The binder covers a patch on an N-acetyltransferase from Butyricimonas that takes in an exposed strand, a short loop and one face of a helix.

Target sequence: MAYLYKVESIDDFEDYLKIKSDPTAIQWSGFATAPDPVKLKRHFQHLLDDCFPKGDVLVYLKDEQTGDLMGYDLMTKIDDETIESSGHSILSAHQGKGLGTILFSLLVPFARNLGYKKFTGWISENNIGSIKNVERNGFVKTSESRVVRLEAMDRVDVFYKYECIL

Starting nanobody: QVQLVESGGGLVQVGGSLRLSCVVSGSIDDLDHIGWYRQAPGKRREMVADIIGRGILIYAGSVKGRFTISRDNAKKTSYLQMNNVKPEDTGVYYCRLLDDADYWGQGTQVTVSS

In silico complex, binder last:
Amino acid sequence: MAYLYKVESIDDFEDYLKIKSDPTAIQWSGFATAPDPVKLKRHFQHLLDDCFPKGDVLVYLKDEQTGDLMGYDLMTKIDDETIESSGHSILSAHQGKGLGTILFSLLVPFARNLGYKKFTGWISENNIGSIKNVERNGFVKTSESRVVRLEAMDRVDVFYKYECIL
Amino acid sequence: QVQLVESGGGLVQVGGSLRLSCVVSGSIDDLDHIGWYRQAPGKRREMVADIIGRGILIYAGSVKGRFTISRDNAKKTSYLQMNNVKPEDTGVYYCRLLDDADYWGQGTQVTVSS
Repeated sequence: MAYLYKVESIDDFEDYLKIKSDPTAIQWSGFATAPDPVKLKRHFQHLLDDCFPKGDVLVYLKDEQTGDLMGYDLMTKIDDETIESSGHSILSAHQGKGLGTILFSLLVPFARNLGYKKFTGWISENNIGSIKNVERNGFVKTSESRVVRLEAMDRVDVFYKYECIL
Repeated sequence: QVQLVESGGGLVQVGGSLRLSCVVSGSIDDLDHIGWYRQAPGKRREMVADIIGRGILIYAGSVKGRFTISRDNAKKTSYLQMNNVKPEDTGVYYCRLLDDADYWGQGTQVTVSS
């Protein structure tokens, strides 16, 4: 059983560091190594002081029985009606357990309870698992796209915007 | 104190080119997460192009193949090369740096005329 933990204070930083130091996060961040903890803590303080008051929300996915940190989602307020999943992952140690679908099954009602009418996210056309996860939770593909170039690998990937009406 | 100043905006004809610059001043470590956003009248601000870390470039699908983002760390400057511009490219273009905090420039107006 999993639940969403809403991040509210600097005491939540150690979990943020675990997330950003996870191999999955490093691979997708474009950095060669884990982030500098001092710089990351300053960024976390900025989220608390400047971003959350503007309507952004950071949630951790936690195991209800063990309290283990399993994943996260950063939700960015786009406007009064729309909030967007700006970044999420399931920690590498917890992958392969269907937690991506569970995460979005919790995020959709969370976003609705905040009063938004639309919940959006960007998913690579090649990430079939994530596409299935959000489609099971009522998201539909839009025509809006982004082109992502991974220079180190000389690779290009296309992301589409998915949206869920709340 | 970190400050971002955009320049290079102006009037450009459909199909033309324009190069925007963003000069970053103040105490920063790097330009590892710097990008360009735009806002047309009556619309929300949207990402146009972004550089993350040392190897990820992100472009809005609407500007794919027409715009190129780059940066020069020695000059603390990011560039947005806009080629083959279209009327829908009209708007205010903002530079954004994500370092220890979110820093935004004041914006520079781009107007595409037929």

Numbering runs sequentially along each chain. The nanobody's CDR2 pairs with the target strand around V147 and R149, CDR1 meets the target loop at F31, and CDR3 lies against the helix carrying K39, R42 and H46. All structures and binding effects here are computed, not measured. Each trial makes substitutions in the incumbent, the best binder so far.

## Trial 1

What is the predicted effect of I56->K/D100->E/D102->T on binding? Strongly negative. In the incumbent, I56 rests on target G30 and L150, D100 on target R42, and D102 hydrogen-bonds to the backbone at target H46. The variant finds no reliable pose, leaving no contacts to explain the drop.

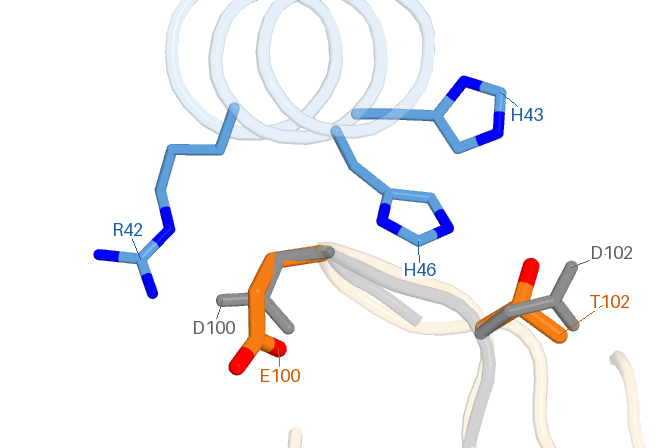
D100->E/D102->T overlaid on the earlier pose near target R42, H43 and H46, with old side chains gray, new ones orange and target residues blue. Throughout, dashed lines are the polar contacts of just the one model drawn; only those that persist from model to model count as bonds in the text.

## Trial 2

Is I52->V/Y59->R enhancing, neutral or detrimental for modelled affinity? Heavily detrimental, and the binder cannot be placed with confidence. I52 only grazes target S29, while Y59 pairs backbones with target V147. Arginine might be unwelcome near this arginine-rich strand, but neither substitution is tested alone.

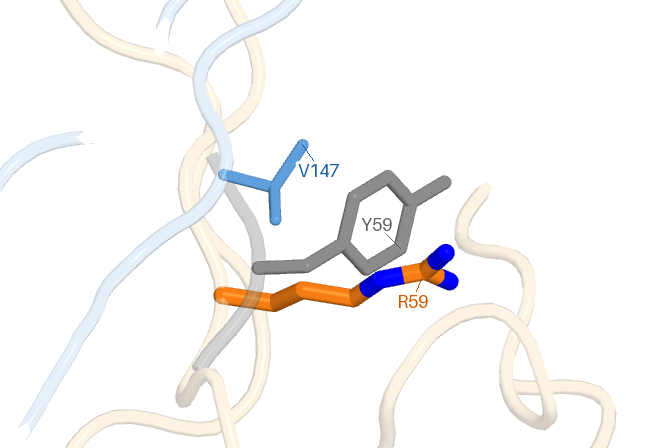
Y59->R overlaid on the earlier pose beside target V147.

## Trial 3

Does D99->T/D100->F weaken the predicted interaction? No, it is essentially unaffected. Threonine gives up the salt bridge to target K39 and merely brushes target H43, while phenylalanine keeps the packing on target R42. Contacts with target G30, F31 and H46 also go, so the tie is hard to explain. The incumbent stays.

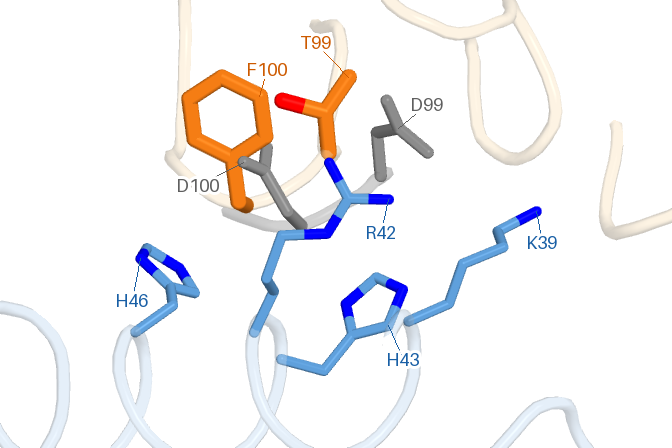
D99->T/D100->F with target K39, R42, H43 and H46.

## Trial 4

Does H33->R/D100->E outperform the incumbent in predicted binding? It does, and both substitutions carry forward. Position 33, previously without a steady contact, now grazes target F31. E100 keeps the packing on target R42 and adds a salt bridge, plausibly because glutamate reaches one carbon farther. Binder D29 also pairs with target K39.

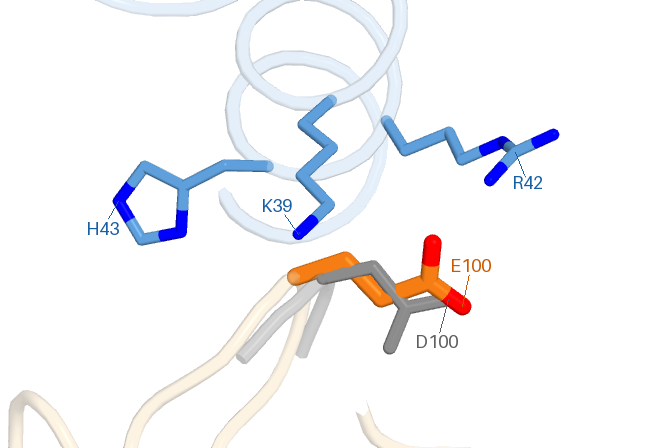
D100->E with target K39, R42 and H43.

## Trial 5

What does I56->K/D102->T do to computed binding? The effect is positive, and both are kept. Lysine's long stem preserves the packing on target G30 and L150 and adds V148, while its amine can account for a new hydrogen bond to the target W28 backbone. Position 102 skims target H46 as before. Binder I52 gains target F31, and binder D29 switches from target K39 to R42.

This design differs from the trial 1 variant only by R33, so that residue seems to matter more than its faint contact suggests.

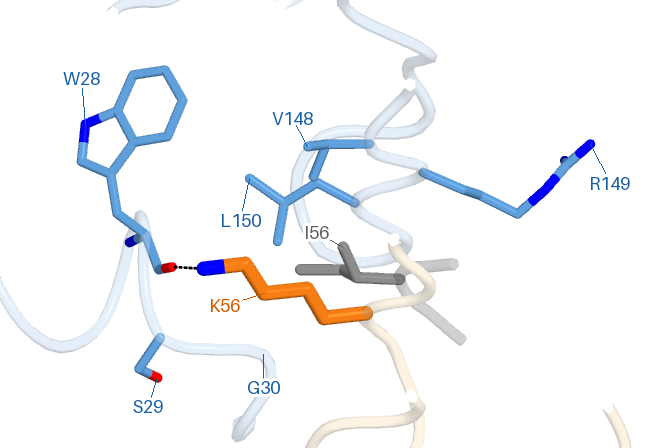
I56->K among target W28, G30, V148 and L150.

## Trial 6

How should G53->H/K56->S/I58->F be classed for predicted affinity? Sharply detrimental, with no dependable pose. Histidine adds bulk beside target G30 and F31, serine is probably too short to replace lysine's contacts, and phenylalanine may fit poorly where I58 lies on target R146 and V148. Any of them could be responsible.

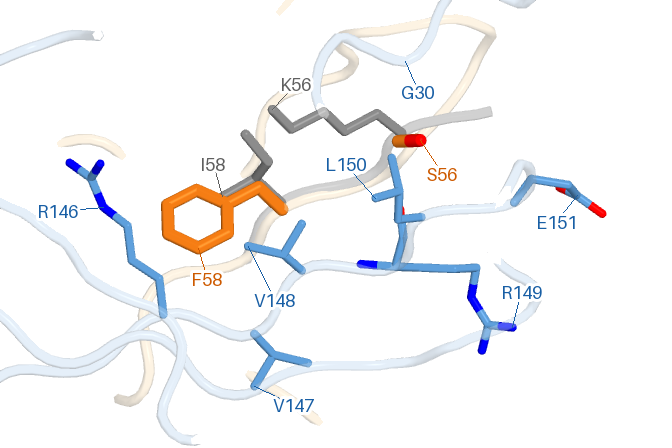
K56->S/I58->F overlaid on the earlier pose by target G30 and R146 through E151.

## Trial 7

Does L57->W weaken the modelled interaction? No, it tightens, and W57 joins the incumbent. The backbone hydrogen bond and packing with target R149 remain, and the side chain now also reaches target E151. The broad indole probably covers these long side chains better than leucine does. Here the credit belongs to a single substitution.

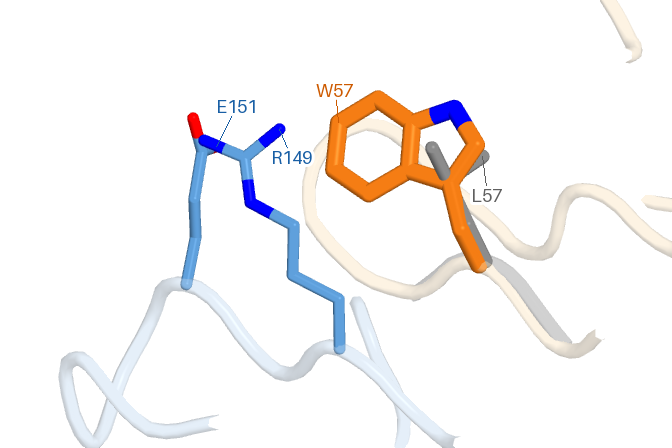
L57->W against target R149 and E151.

## Trial 8

Is D32->S/G55->N/Y59->N predicted to beat the incumbent? No, it falls far short. S32 loses the packing on target F31. N55 still hydrogen-bonds to target E151 and packs there, but glycine's backbone pairing with target G30 and E151 is gone. N59 keeps its backbone bond to target V147. Binder K56 and W57 also slip off target V148 and E151, suggesting that CDR2 has shifted.

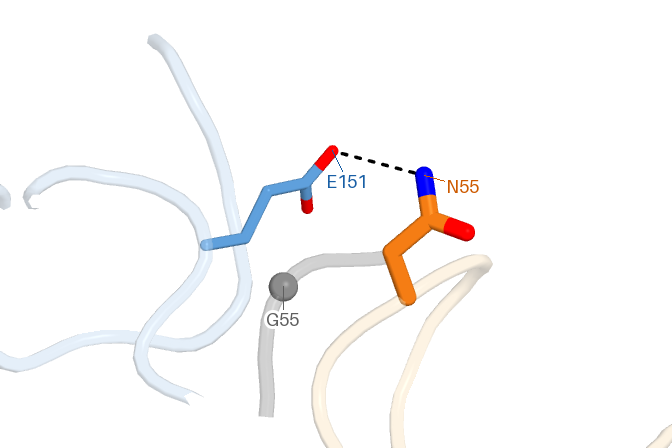
G55->N beside target E151, with the old binder overlaid on the new pose.

## Trial 9

What is the expected effect of R33->N/G55->P on binding? Very negative, and no trustworthy pose emerges. Proline lacks an amide hydrogen and restricts the backbone, which likely ill suits a position bonded to both target G30 and E151. Losing R33, next to target F31, may also contribute.

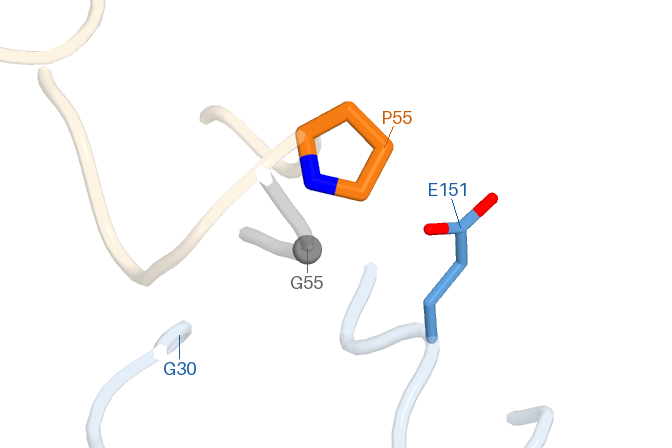
G55->P overlaid on the earlier pose near target G30 and E151.

## Trial 10

Does D32->W/W57->K/E100->D enhance predicted affinity, leave it alone or harm it? It does severe harm, leaving the pose unresolved. The substitutions put a large ring by target F31, trade the indole on target R149 for a like charge, and shorten the acid that bridges to target R42. Their shares cannot be separated.

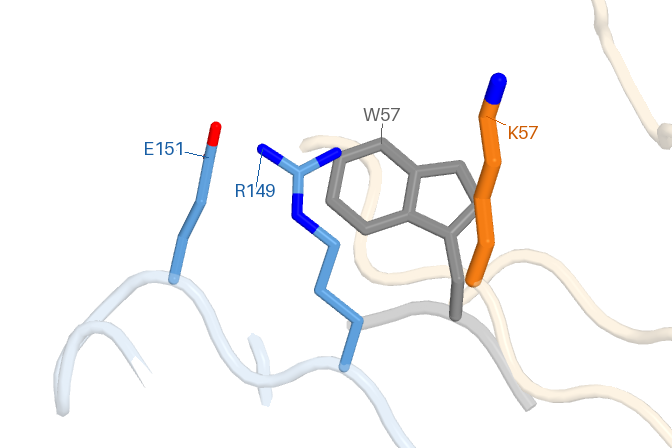
W57->K overlaid on the earlier pose by target R149 and E151.

## Trial 11

Does W57->E/D99->E weaken the computed interaction? Yes, greatly, and no convincing pose is found. D99 has only light contact with target K39 and H43, so W57 is the likelier loss. With target R149 and E151 side by side, either charge at position 57 may meet a repelling neighbour.

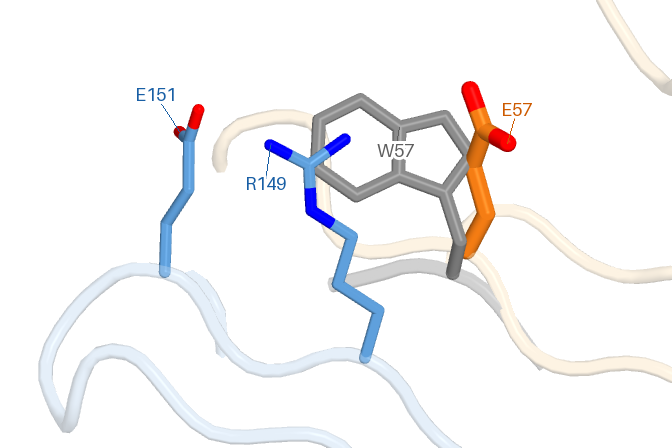
W57->E overlaid on the earlier pose by target R149 and E151.

## Trial 12

Does G53->H/Y59->L surpass the incumbent in modelled binding? No, it underperforms badly. L59 retains the backbone bond to target V147, but H53 loses glycine's light touch on target G30 and F31. Binder D32 leaves F31, and binder R54 and G55 lose their bonds to G30, although K56 gains target S29. Histidine may be prying the loops apart.

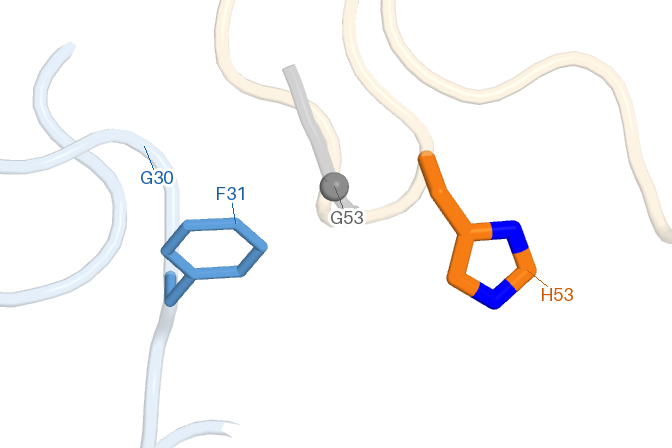
G53->H near target G30 and F31.

## Trial 13

What effect is predicted for R33->Y/A101->P? A large negative one, with no credible pose. R33, beside target F31, is replaced, and proline could distort CDR3 where A101 sits on target H46. Either might explain the result.

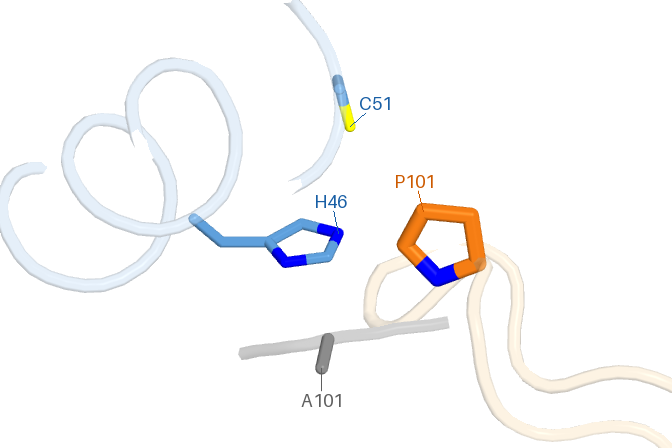
A101->P overlaid on the earlier pose near target H46 and C51.

## Trial 14

Is D32->P/G55->N/Y59->W enhancing, neutral or detrimental for computed affinity? Enhancing, and all three carry forward. P32 maintains the packing on target F31. N55 keeps both backbone bonds, to target G30 and E151, and adds packing on G30 and A152. W59 keeps its backbone bond while spreading over target V147 and R149. Binder E100 gains contacts with target K39 and H43.

N55 also appears in trial 8, so the difference from that variant lies with positions 32 and 59.

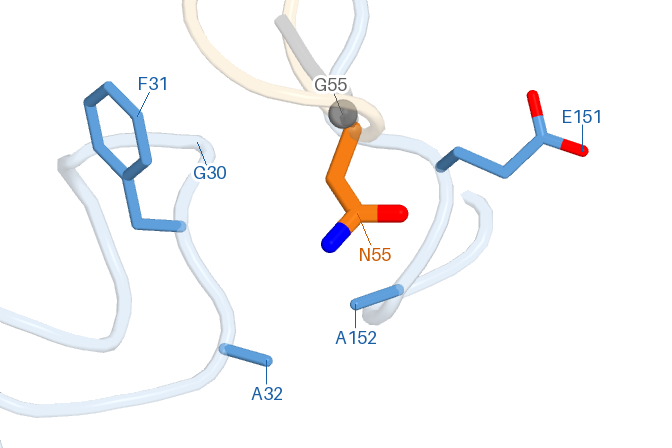
G55->N among target G30, F31, A32, E151 and A152.

## Trial 15

Does P32->Y/K56->W weaken the predicted interaction? Yes, substantially. Y32 still lies on target F31. W56 keeps the bond to the target W28 backbone and adds packing on target W28 and F159, but leaves G30. Binder R54 and N55 lose their bonds to target G30, and I52 loses target F31. The added bulk apparently costs more at the loop than it earns nearby.

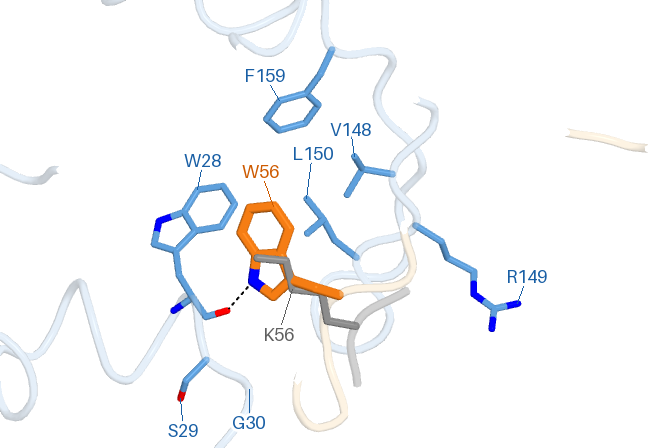
K56->W among target W28, G30, V148, L150 and F159.

## What the target wants

The best design comes from trial 14. It carries D32->P/H33->R/G55->N/I56->K/L57->W/Y59->W/D100->E/D102->T and is predicted to bind far better than the start, with a confidently modelled interface.

Final nanobody: QVQLVESGGGLVQVGGSLRLSCVVSGSIDDLPRIGWYRQAPGKRREMVADIIGRNKWIWAGSVKGRFTISRDNAKKTSYLQMNNVKPEDTGVYYCRLLDEATYWGQGTQVTVSS

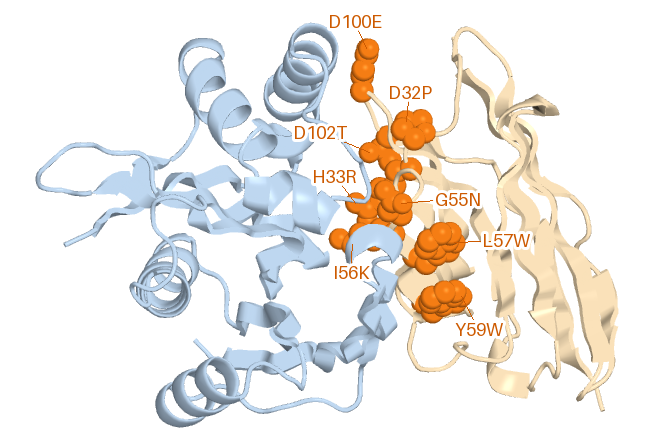
The final complex, with the target pale blue, the binder pale orange and side chains that differ from the start as orange spheres.

The predictions favor an interface built on backbone pairing, from binder positions 55, 57, 59 and 61 to target E151, R149, V147 and S145. Over that strand they favor broad aromatic side chains: tryptophan at 57, the clearest evidence, and probably at 59. Binder I58 and framework M47 stay on target R146, and framework R44 bridges to target D79.

At the target's G30 and F31, they favor a close fit: glycine at 53, a compact residue at 32, glycine or asparagine at 55, and slender lysine at 56, with R33 retained. Toward the helix, they favor glutamate at 100 for target R42 and alanine at 101 on target H46.

The predictions disfavor charge at 57, proline at 55 or 101, and bulky rings at 32, 53 or 56, though each warning rests on substitutions tested in combination.